# Designing a minibinder against a DUF4440 domain-containing protein

The target is a DUF4440 domain-containing protein from Bacteria candidate phyla, and the sequence here may cover only one domain.

Target sequence: MKDEKWGEVLDRILTNFKVLSREQTKEGVSDIETLIFEAPIGKIKMVRTVKPVVLDKKIIGAHRRGKSAAQYEYIYSPDEKSSTLAVYREVGGEWEAVDADNLIK

The site spans a target helix bearing Lys5, Arg12 and Asn16, strand residues including Leu85 and Arg89, and loops around Ile41 and Val98. The 78-residue binder meets it with two helices and the loop between them.

Starting binder: NNEEEEDRRYTNQIVILAFLYRRASPSFREEIRAALQKLAREIGSRRFKRLFQRVIRDAPPEDRELLRALLDAILAAQ

This is the structural model for those sequences.
């Protein structure tokens, strides 16, 4: 989901539903935004992850079968980003994924 | 005026529920449809249809067939 489209969705949620939580965190190179709100259908959690596009993957250490795993360094685009959105609903105190369409980005 | 503000609020609720609907599993879609049906009862089918049709018109072209089918199902249940 592009930044512009996410901003539009976010604005509509913030102005029309009770927002229970909004957090922004960073995990490695990824920026993660988590939004929890009350909808007529119950509590909804949306998790948006934005990370730079991987341009290349380099082997840093010795690669040997059966003895040690290869170590990698990722080369990231300075400008290109990729993003994902995951949607959950609360059922019995647990978050259940509601996205049926993991094949379309 | 107050009616325009209410229409904006109801339209925004429809937009967000439709956004969830297109992503949802079949069981969750049933719950979303029921919530939209409740809204149609609360504000009246004529007002609901008018607002929903505006949402369809403003939606991306690839979503319009799905949203029109959803609207038809909601109105048929009224």
């Amino acid at each position: 989901m592009k930044d512009e489209k996410w901003g539009e969705v976010l604005d509509r949620i913030l102005t029309n539903f009770k927002v229970l939580s909004r957090e922004q965190t960073k995990e490695g190179v990824s920026d993660i935004e988590t939004l929890i709100f009350e909808a007529p259908i119950g509590k909804i959690k949306m998790v948006r992850t934005v990370k730079p596009v991987v341009l290349d993957k380099k082997i840093i250490g010795a690669h040997r079968r059966g003895k040690s795993a290869a170590q990698y360094e990722y080369i990231y685009s300075p400008d290109e980003k990729s993003s994902t959105l995951a949607v959950y609903r609360e059922v019995g105190g647990e978050w259940e994924a509601v996205d049926a369409d993991n094949l379309i980005k | 005026n107050n009616e325009e503000e209410e229409d904006r609020r109801y339209t925004n609720q429809i937009v967000i529920l439709a956004f969830l609907y297109r992503r949802a599993s079949p069981s969750f879609r049933e719950e979303i449809r029921a919530a939209l049906q409740k809204l149609a009862r609360e504000i009246g089918s004529r007002r609901f249809k008018r607002l929903f049709q505006r949402v369809i018109r403003d939606a991306p072209p690839e979503d319009r067939e799905l949203l029109r089918a959803l609207l038809d199902a909601i109105l048929a249940a009224q």

All structures and effects on binding are computed, so they are plausible estimates rather than measurements. Every swap is in the binder, and each trial starts from the best design so far.

## Trial 1

Methionine goes in place of Arg9, phenylalanine in place of Asn12 and methionine in place of Leu20, all in helix 1. Arg9 grazes target Asn16, Asn12 rests against it and hydrogen-bonds to target Arg12, and Leu20 contacts target Ile44. Carrying these swaps, the modelled complex appears far less stable than the starting one, and they are dropped.

No reliable binding arrangement emerges. Losing the Asn12 hydrogen bond may contribute, but the three effects cannot be separated.

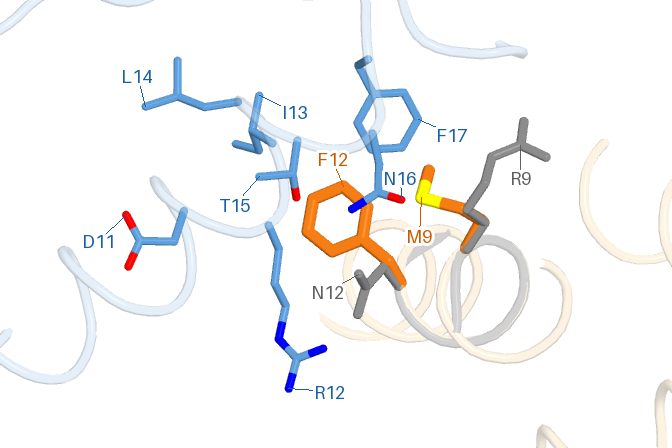
Phenylalanine in place of Asn12 and methionine in place of Arg9, overlaid on the earlier pose near target Arg12 and Asn16, with old side chains gray, new ones orange and target residues blue. Each close-up shows one of several predicted models, with close polar atoms joined by dashes; only those that persist from model to model count as bonds in the text.

## Trial 2

Here threonine in place of Gln13, a helix 1 residue lying against target Phe17, is examined. Predicted binding is essentially unaffected, so Gln13 stays.

Thr13 hydrogen-bonds to target Asn16, perhaps trading one contact for another of similar worth.

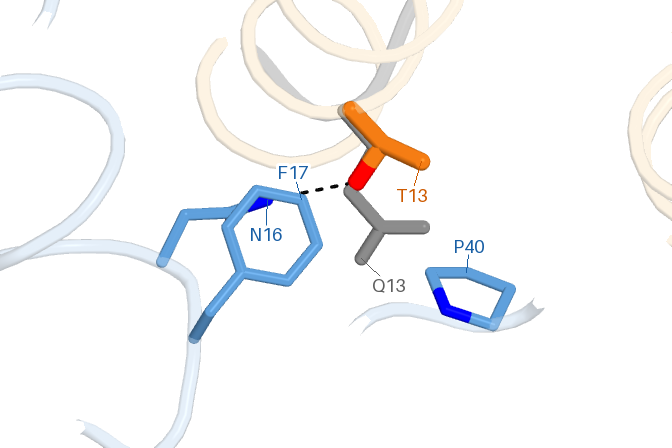
Threonine in place of Gln13, with target Asn16, Phe17 and Pro40.

## Trial 3

Threonine in place of Arg9 and glutamate in place of Ile16 are evaluated together. Arg9 skims target Asn16, while Ile16, also in helix 1, nestles among target Arg12, Ile13 and Phe17. The result is predicted to be a much looser binder than the starting design and is discarded.

It cannot be placed on the target with confidence. Burying a charge where isoleucine sat is a likely cost, though the other swap may contribute.

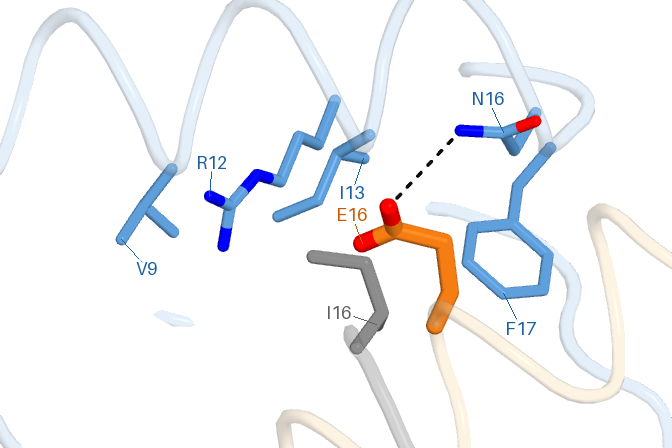
Glutamate in place of Ile16, with target Val9, Arg12, Ile13 and Phe17.

## Trial 4

Glutamine goes in place of Asn12, which touches target Arg12 and Asn16, and glycine in place of Ala24, a loop residue brushing target Val98 and Ala100. With both, the computed complex appears about as stable as the starting one, which is retained.

Gln12 keeps the hydrogen bond to target Arg12, and Gly24 keeps the light contacts. Binder Leu17 gains target Pro40 as binder Leu20 loses target Ile44. Preserving an amide and a small loop residue probably explains the tolerance.

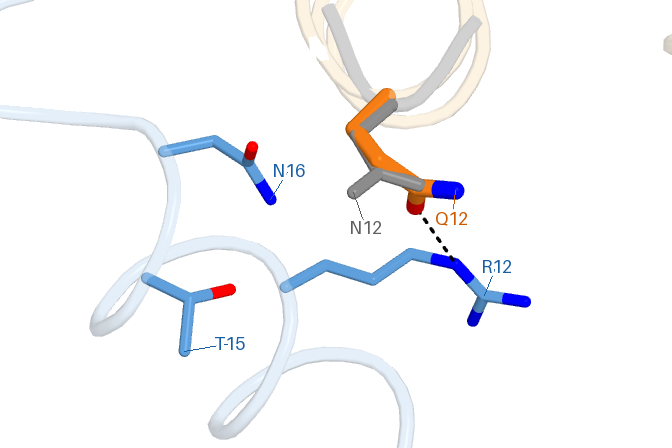
Glutamine in place of Asn12, with target Arg12, Thr15 and Asn16.

## Trial 5

This trial examines methionine in place of Ala24, at the fringe of target Val98 and Ala100. Predicted binding is diminished, so alanine stays.

The binder's position becomes uncertain. A long side chain may not fit where the two proteins' loops meet.

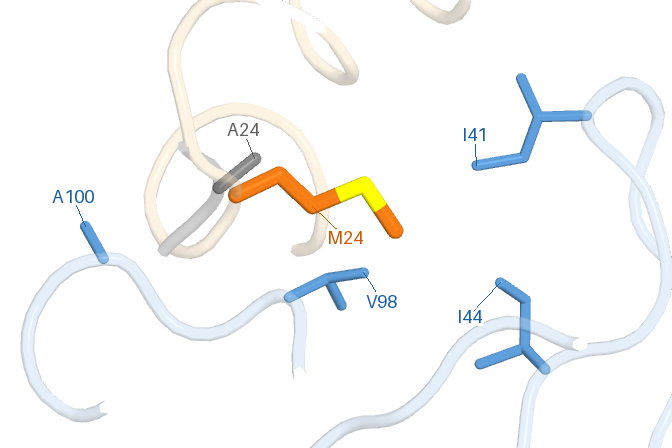
Methionine in place of Ala24, with target Ile41, Ile44, Val98 and Ala100.

## Trial 6

Tyrosine in place of Arg23 accompanies methionine in place of Ala24. Beside the lightly engaged alanine, Arg23 ends helix 1, forming a salt bridge with target Asp99 and hydrogen bonds to the backbone of target Leu85 and Ala100. The variant is expected to bind more loosely than the starting design and is set aside.

No dependable pose is found. Methionine is already unfavorable alone, so tyrosine's share is unclear.

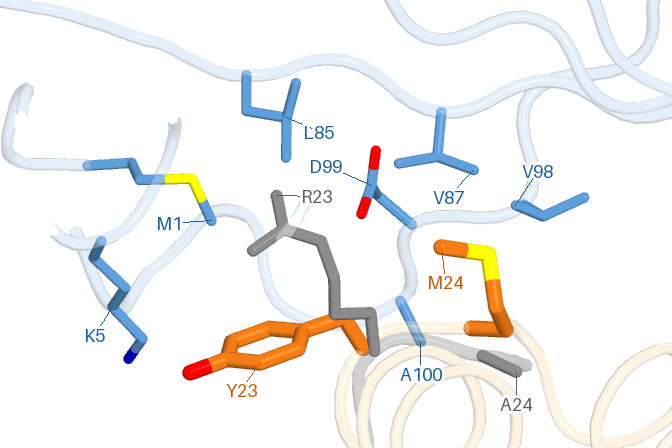
Tyrosine in place of Arg23 and methionine in place of Ala24, overlaid on the earlier pose near target Leu85, Asp99 and Ala100.

## Trial 7

Phenylalanine goes in place of Arg22, which sits in helix 1 close to target Lys5. Carrying it, the modelled complex appears more stable than the starting one, making this the best design so far.

Phe22 makes no lasting target contact. The benefit probably comes from removing repulsion between two positive charges.

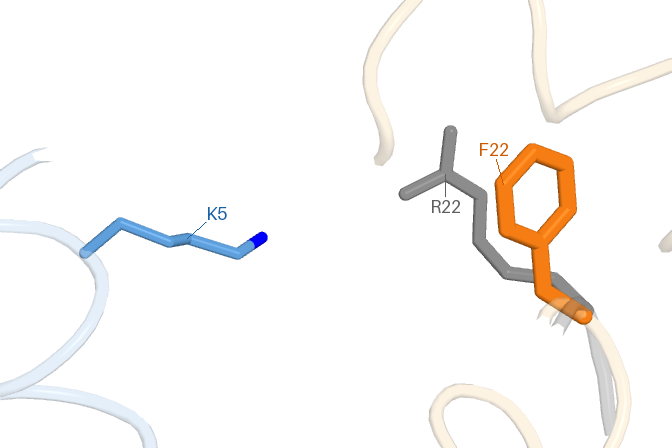
Phenylalanine in place of Arg22, with target Lys5.

## Trial 8

Here alanine in place of Phe28 is examined. The ring extends from helix 2 against target Ile41, Ile44, Arg89 and Val98. Predicted binding falls below that of the best design so far, and the swap is dropped.

Ala28 has no persistent target contact, although binder Leu17 picks up target Pro40. A methyl group is probably too short to reach this largely nonpolar patch.

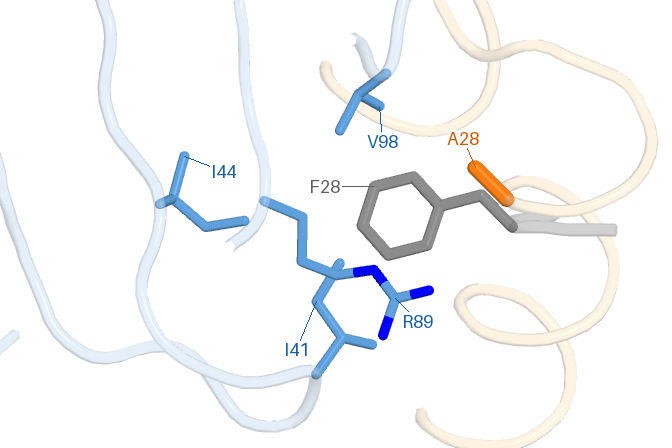
Alanine in place of Phe28, with target Ile41, Ile44, Arg89 and Val98.

## Trial 9

Two loop swaps are evaluated: asparagine in place of Ser25 and aspartate in place of Pro60. Ser25 shares a backbone hydrogen bond with target Val98, while Pro60 has no regular target partner. The result is a tighter predicted binder than the best design so far, and both swaps carry forward.

Asn25 keeps the backbone bond, Asp60 just reaches target Lys5, and binder Arg23 gains contact with target Leu103. Attraction to the lysine may help, but neither swap is tested alone.

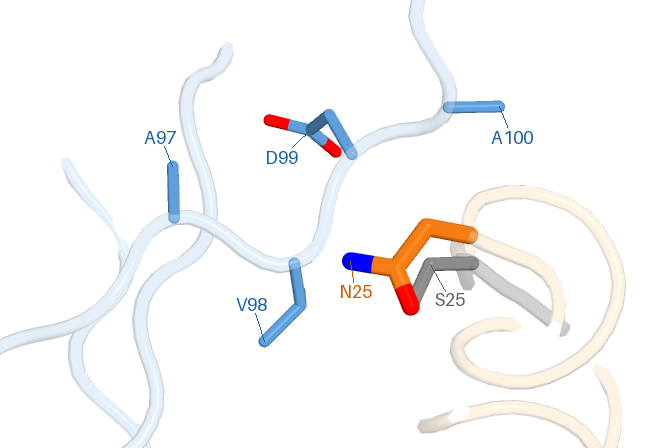
Asparagine in place of Ser25, with target Ala97 through Ala100.

## Trial 10

Phenylalanine goes in place of Gln13, asparagine in place of Phe28 and threonine in place of Glu31. Gln13 touches target Phe17, Phe28 covers the patch around target Val98, and Glu31 in helix 2 forms a salt bridge with target Arg89. With these swaps, the computed complex appears far less stable than with the best design so far, and none is kept.

The binding geometry is unresolved. Losing the salt bridge and setting an amide against nonpolar groups could both be costly.

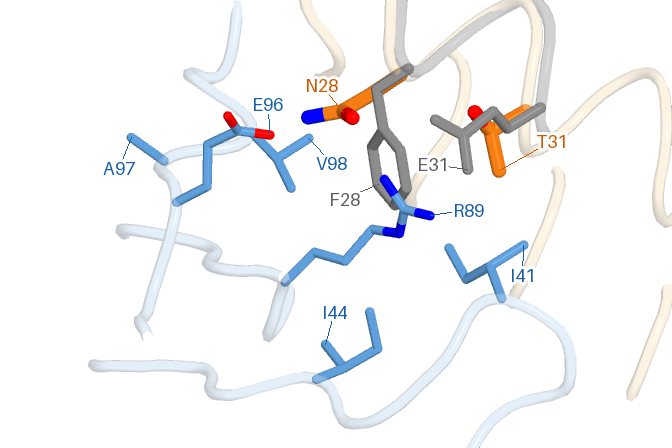
Asparagine in place of Phe28 and threonine in place of Glu31, with target Ile41, Arg89 and Val98.

## Trial 11

This trial examines arginine in place of Leu17, leucine in place of Phe19 and glutamine in place of Glu31. In helix 1, Leu17 meets target Pro40 and Phe19 lies among target Met1, Val9, Met46 and Leu85; Glu31 pairs with target Arg89. Predicted binding is greatly diminished, so the best design so far stands.

No trustworthy pose results. Poorer hydrophobic packing and a lost charge pair are plausible causes that cannot be separated here.

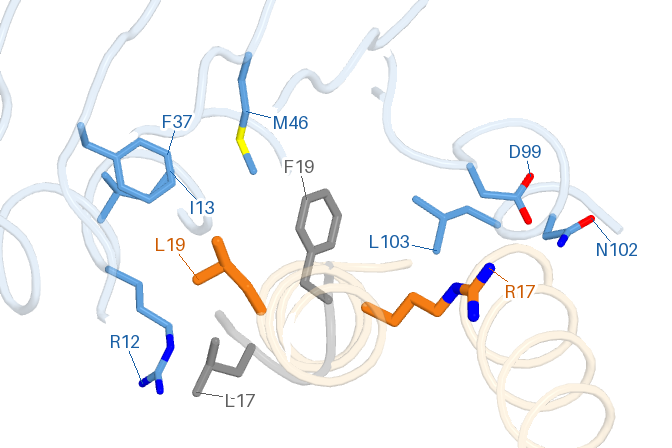
Leucine in place of Phe19 and arginine in place of Leu17, with target Arg12, Ile13, Met46 and Leu103.

## Trial 12

Under evaluation is lysine in place of Arg23, which engages target Leu85, Val87, Asp99, Ala100 and Leu103. The variant is a looser predicted binder than the best design so far, so arginine stays.

Lys23 retains only the backbone hydrogen bond with target Ala100. Positive charge alone seems insufficient, probably because arginine's broad guanidinium group can bond to several partners at once.

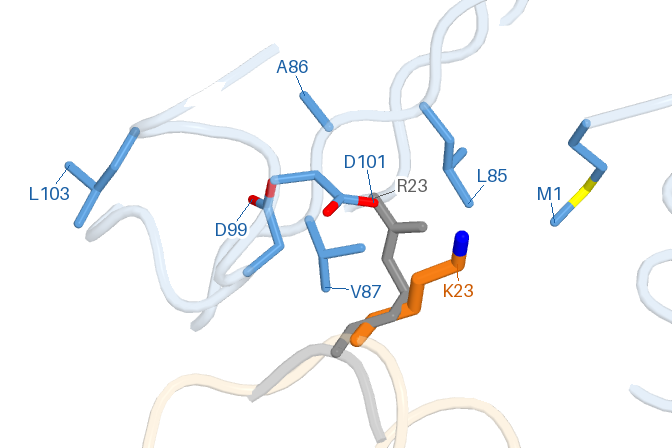
Lysine in place of Arg23, with target Leu85, Val87, Asp99 and Leu103.

## Trial 13

Glutamine goes in place of Ala24, which lightly touches target Val98 and Ala100. Carrying it, the modelled complex appears far less stable than with the best design so far, and it is rejected.

Gln24 presses against target Val98, but binder Arg23 loses its hydrogen bond and packing with target Leu85, and binder Asn12 its hydrogen bond to target Arg12. As with methionine, extra bulk may unseat the binder.

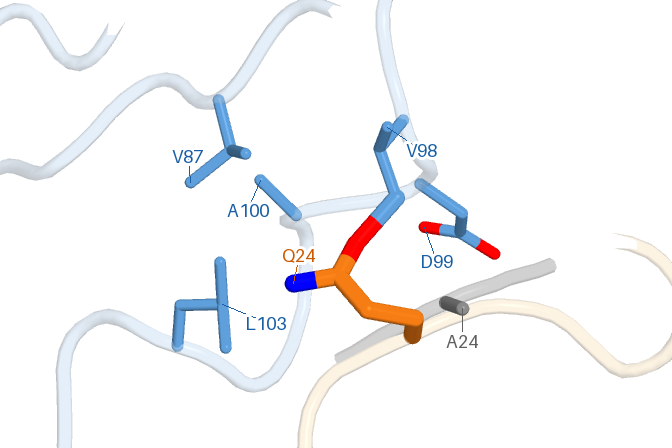
Glutamine in place of Ala24, with target Val87, Val98 and Ala100.

## Trial 14

Here leucine is examined in place of Phe28, which contacts target Ile41, Ile44, Arg89 and Val98. Computed binding is diminished relative to the best design so far, and the swap is dropped.

Leu28 keeps these partners except target Ile44, while binder Arg23 loses packing against target Leu85. Leucine's shape may shift how the binder sits.

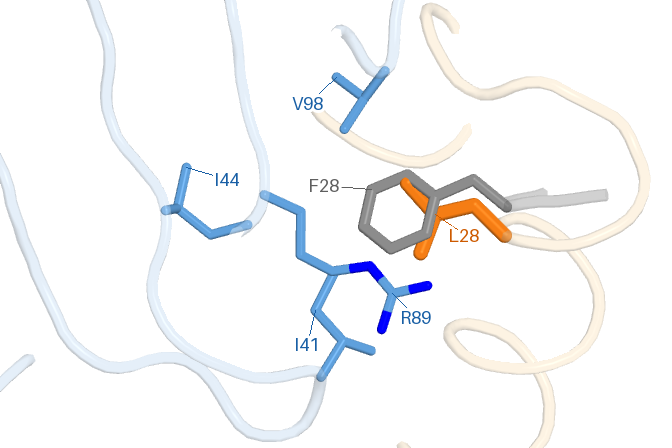
Leucine in place of Phe28, with target Ile41, Ile44, Arg89 and Val98.

## Trial 15

Valine in place of Phe28 is evaluated at the same patch around target Ile41 and Val98. The result is predicted to bind more tightly than the best design so far and takes its place.

Val28 contacts only target Val98, and binder Asn25 gains a hydrogen bond to the backbone of target Ala97. Packing alone does not explain why valine beats phenylalanine when alanine and leucine do not. Its compact branch may preserve some contact while letting the neighboring loop settle.

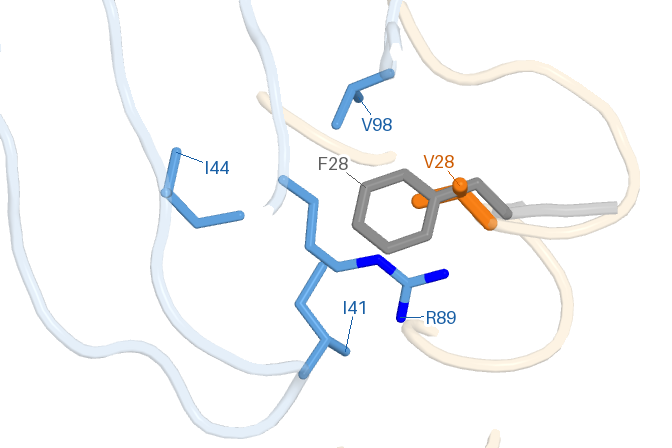
Valine in place of Phe28, with target Ile41, Ile44, Arg89 and Val98.

## Trial 16

Glutamine goes in place of Arg8, threonine in place of Gln13 and aspartate in place of Glu31. Arg8 in helix 1 has no consistent target contact, Gln13 lies against target Phe17, and Glu31 pairs with target Arg89. With all three, the modelled complex appears more stable than with the best design so far, and they are kept.

Gln8 grazes target Arg12, Thr13 hydrogen-bonds to target Asn16 while touching target Phe17, and Asp31 preserves the salt bridge. Less positive charge near target Arg12 may help. Thr13 alone made little difference earlier, and no single swap can be credited.

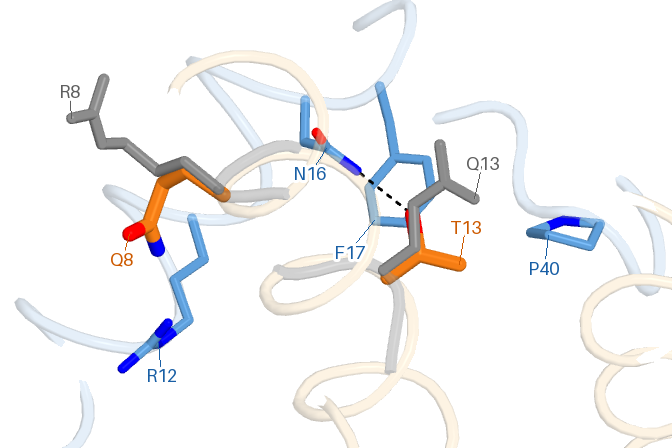
Threonine in place of Gln13 and glutamine in place of Arg8, with target Arg12, Asn16 and Phe17.

## What the target wants

The best design overall comes from trial 16 and is predicted to bind far better than the start, with a confidently modelled interface. It carries Gln8, Thr13, Phe22, Asn25, Val28, Asp31 and Asp60, the last now forming a salt bridge with target Lys5.

Final binder: NNEEEEDQRYTNTIVILAFLYFRANPSVREDIRAALQKLAREIGSRRFKRLFQRVIRDADPEDRELLRALLDAILAAQ

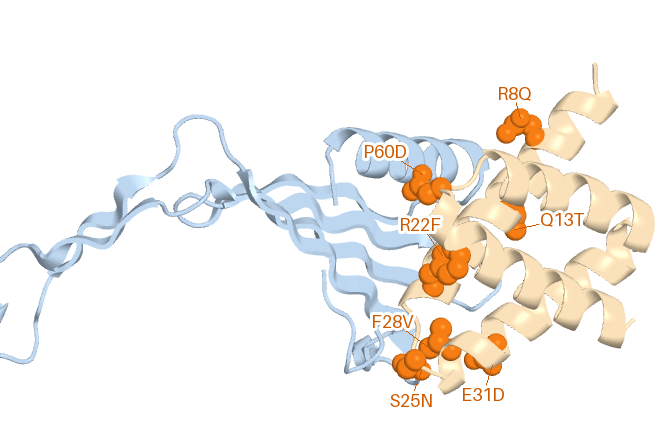
The final complex, with the target pale blue, the binder pale orange and side chains that differ from the start as orange spheres.

The predictions favor a hydrophobic face on binder helix 1, made of Ile16, Leu17 and Phe19, although these are only changed alongside other residues. Beside it, an amide at position 12 and threonine at 13 hydrogen-bond to the target helix. Binder position 23 prefers arginine, 24 a small residue, and 25 supplies hydrogen bonds to the target backbone. On helix 2, valine is the best residue tried at 28, an acid at 31 pairs with target Arg89, and the unvaried Ile32 meets target Ile41.

The predictions also favor avoiding positive charge near target Lys5, bulk at binder position 24, lysine at 23 and, less certainly, charged residues on the hydrophobic face.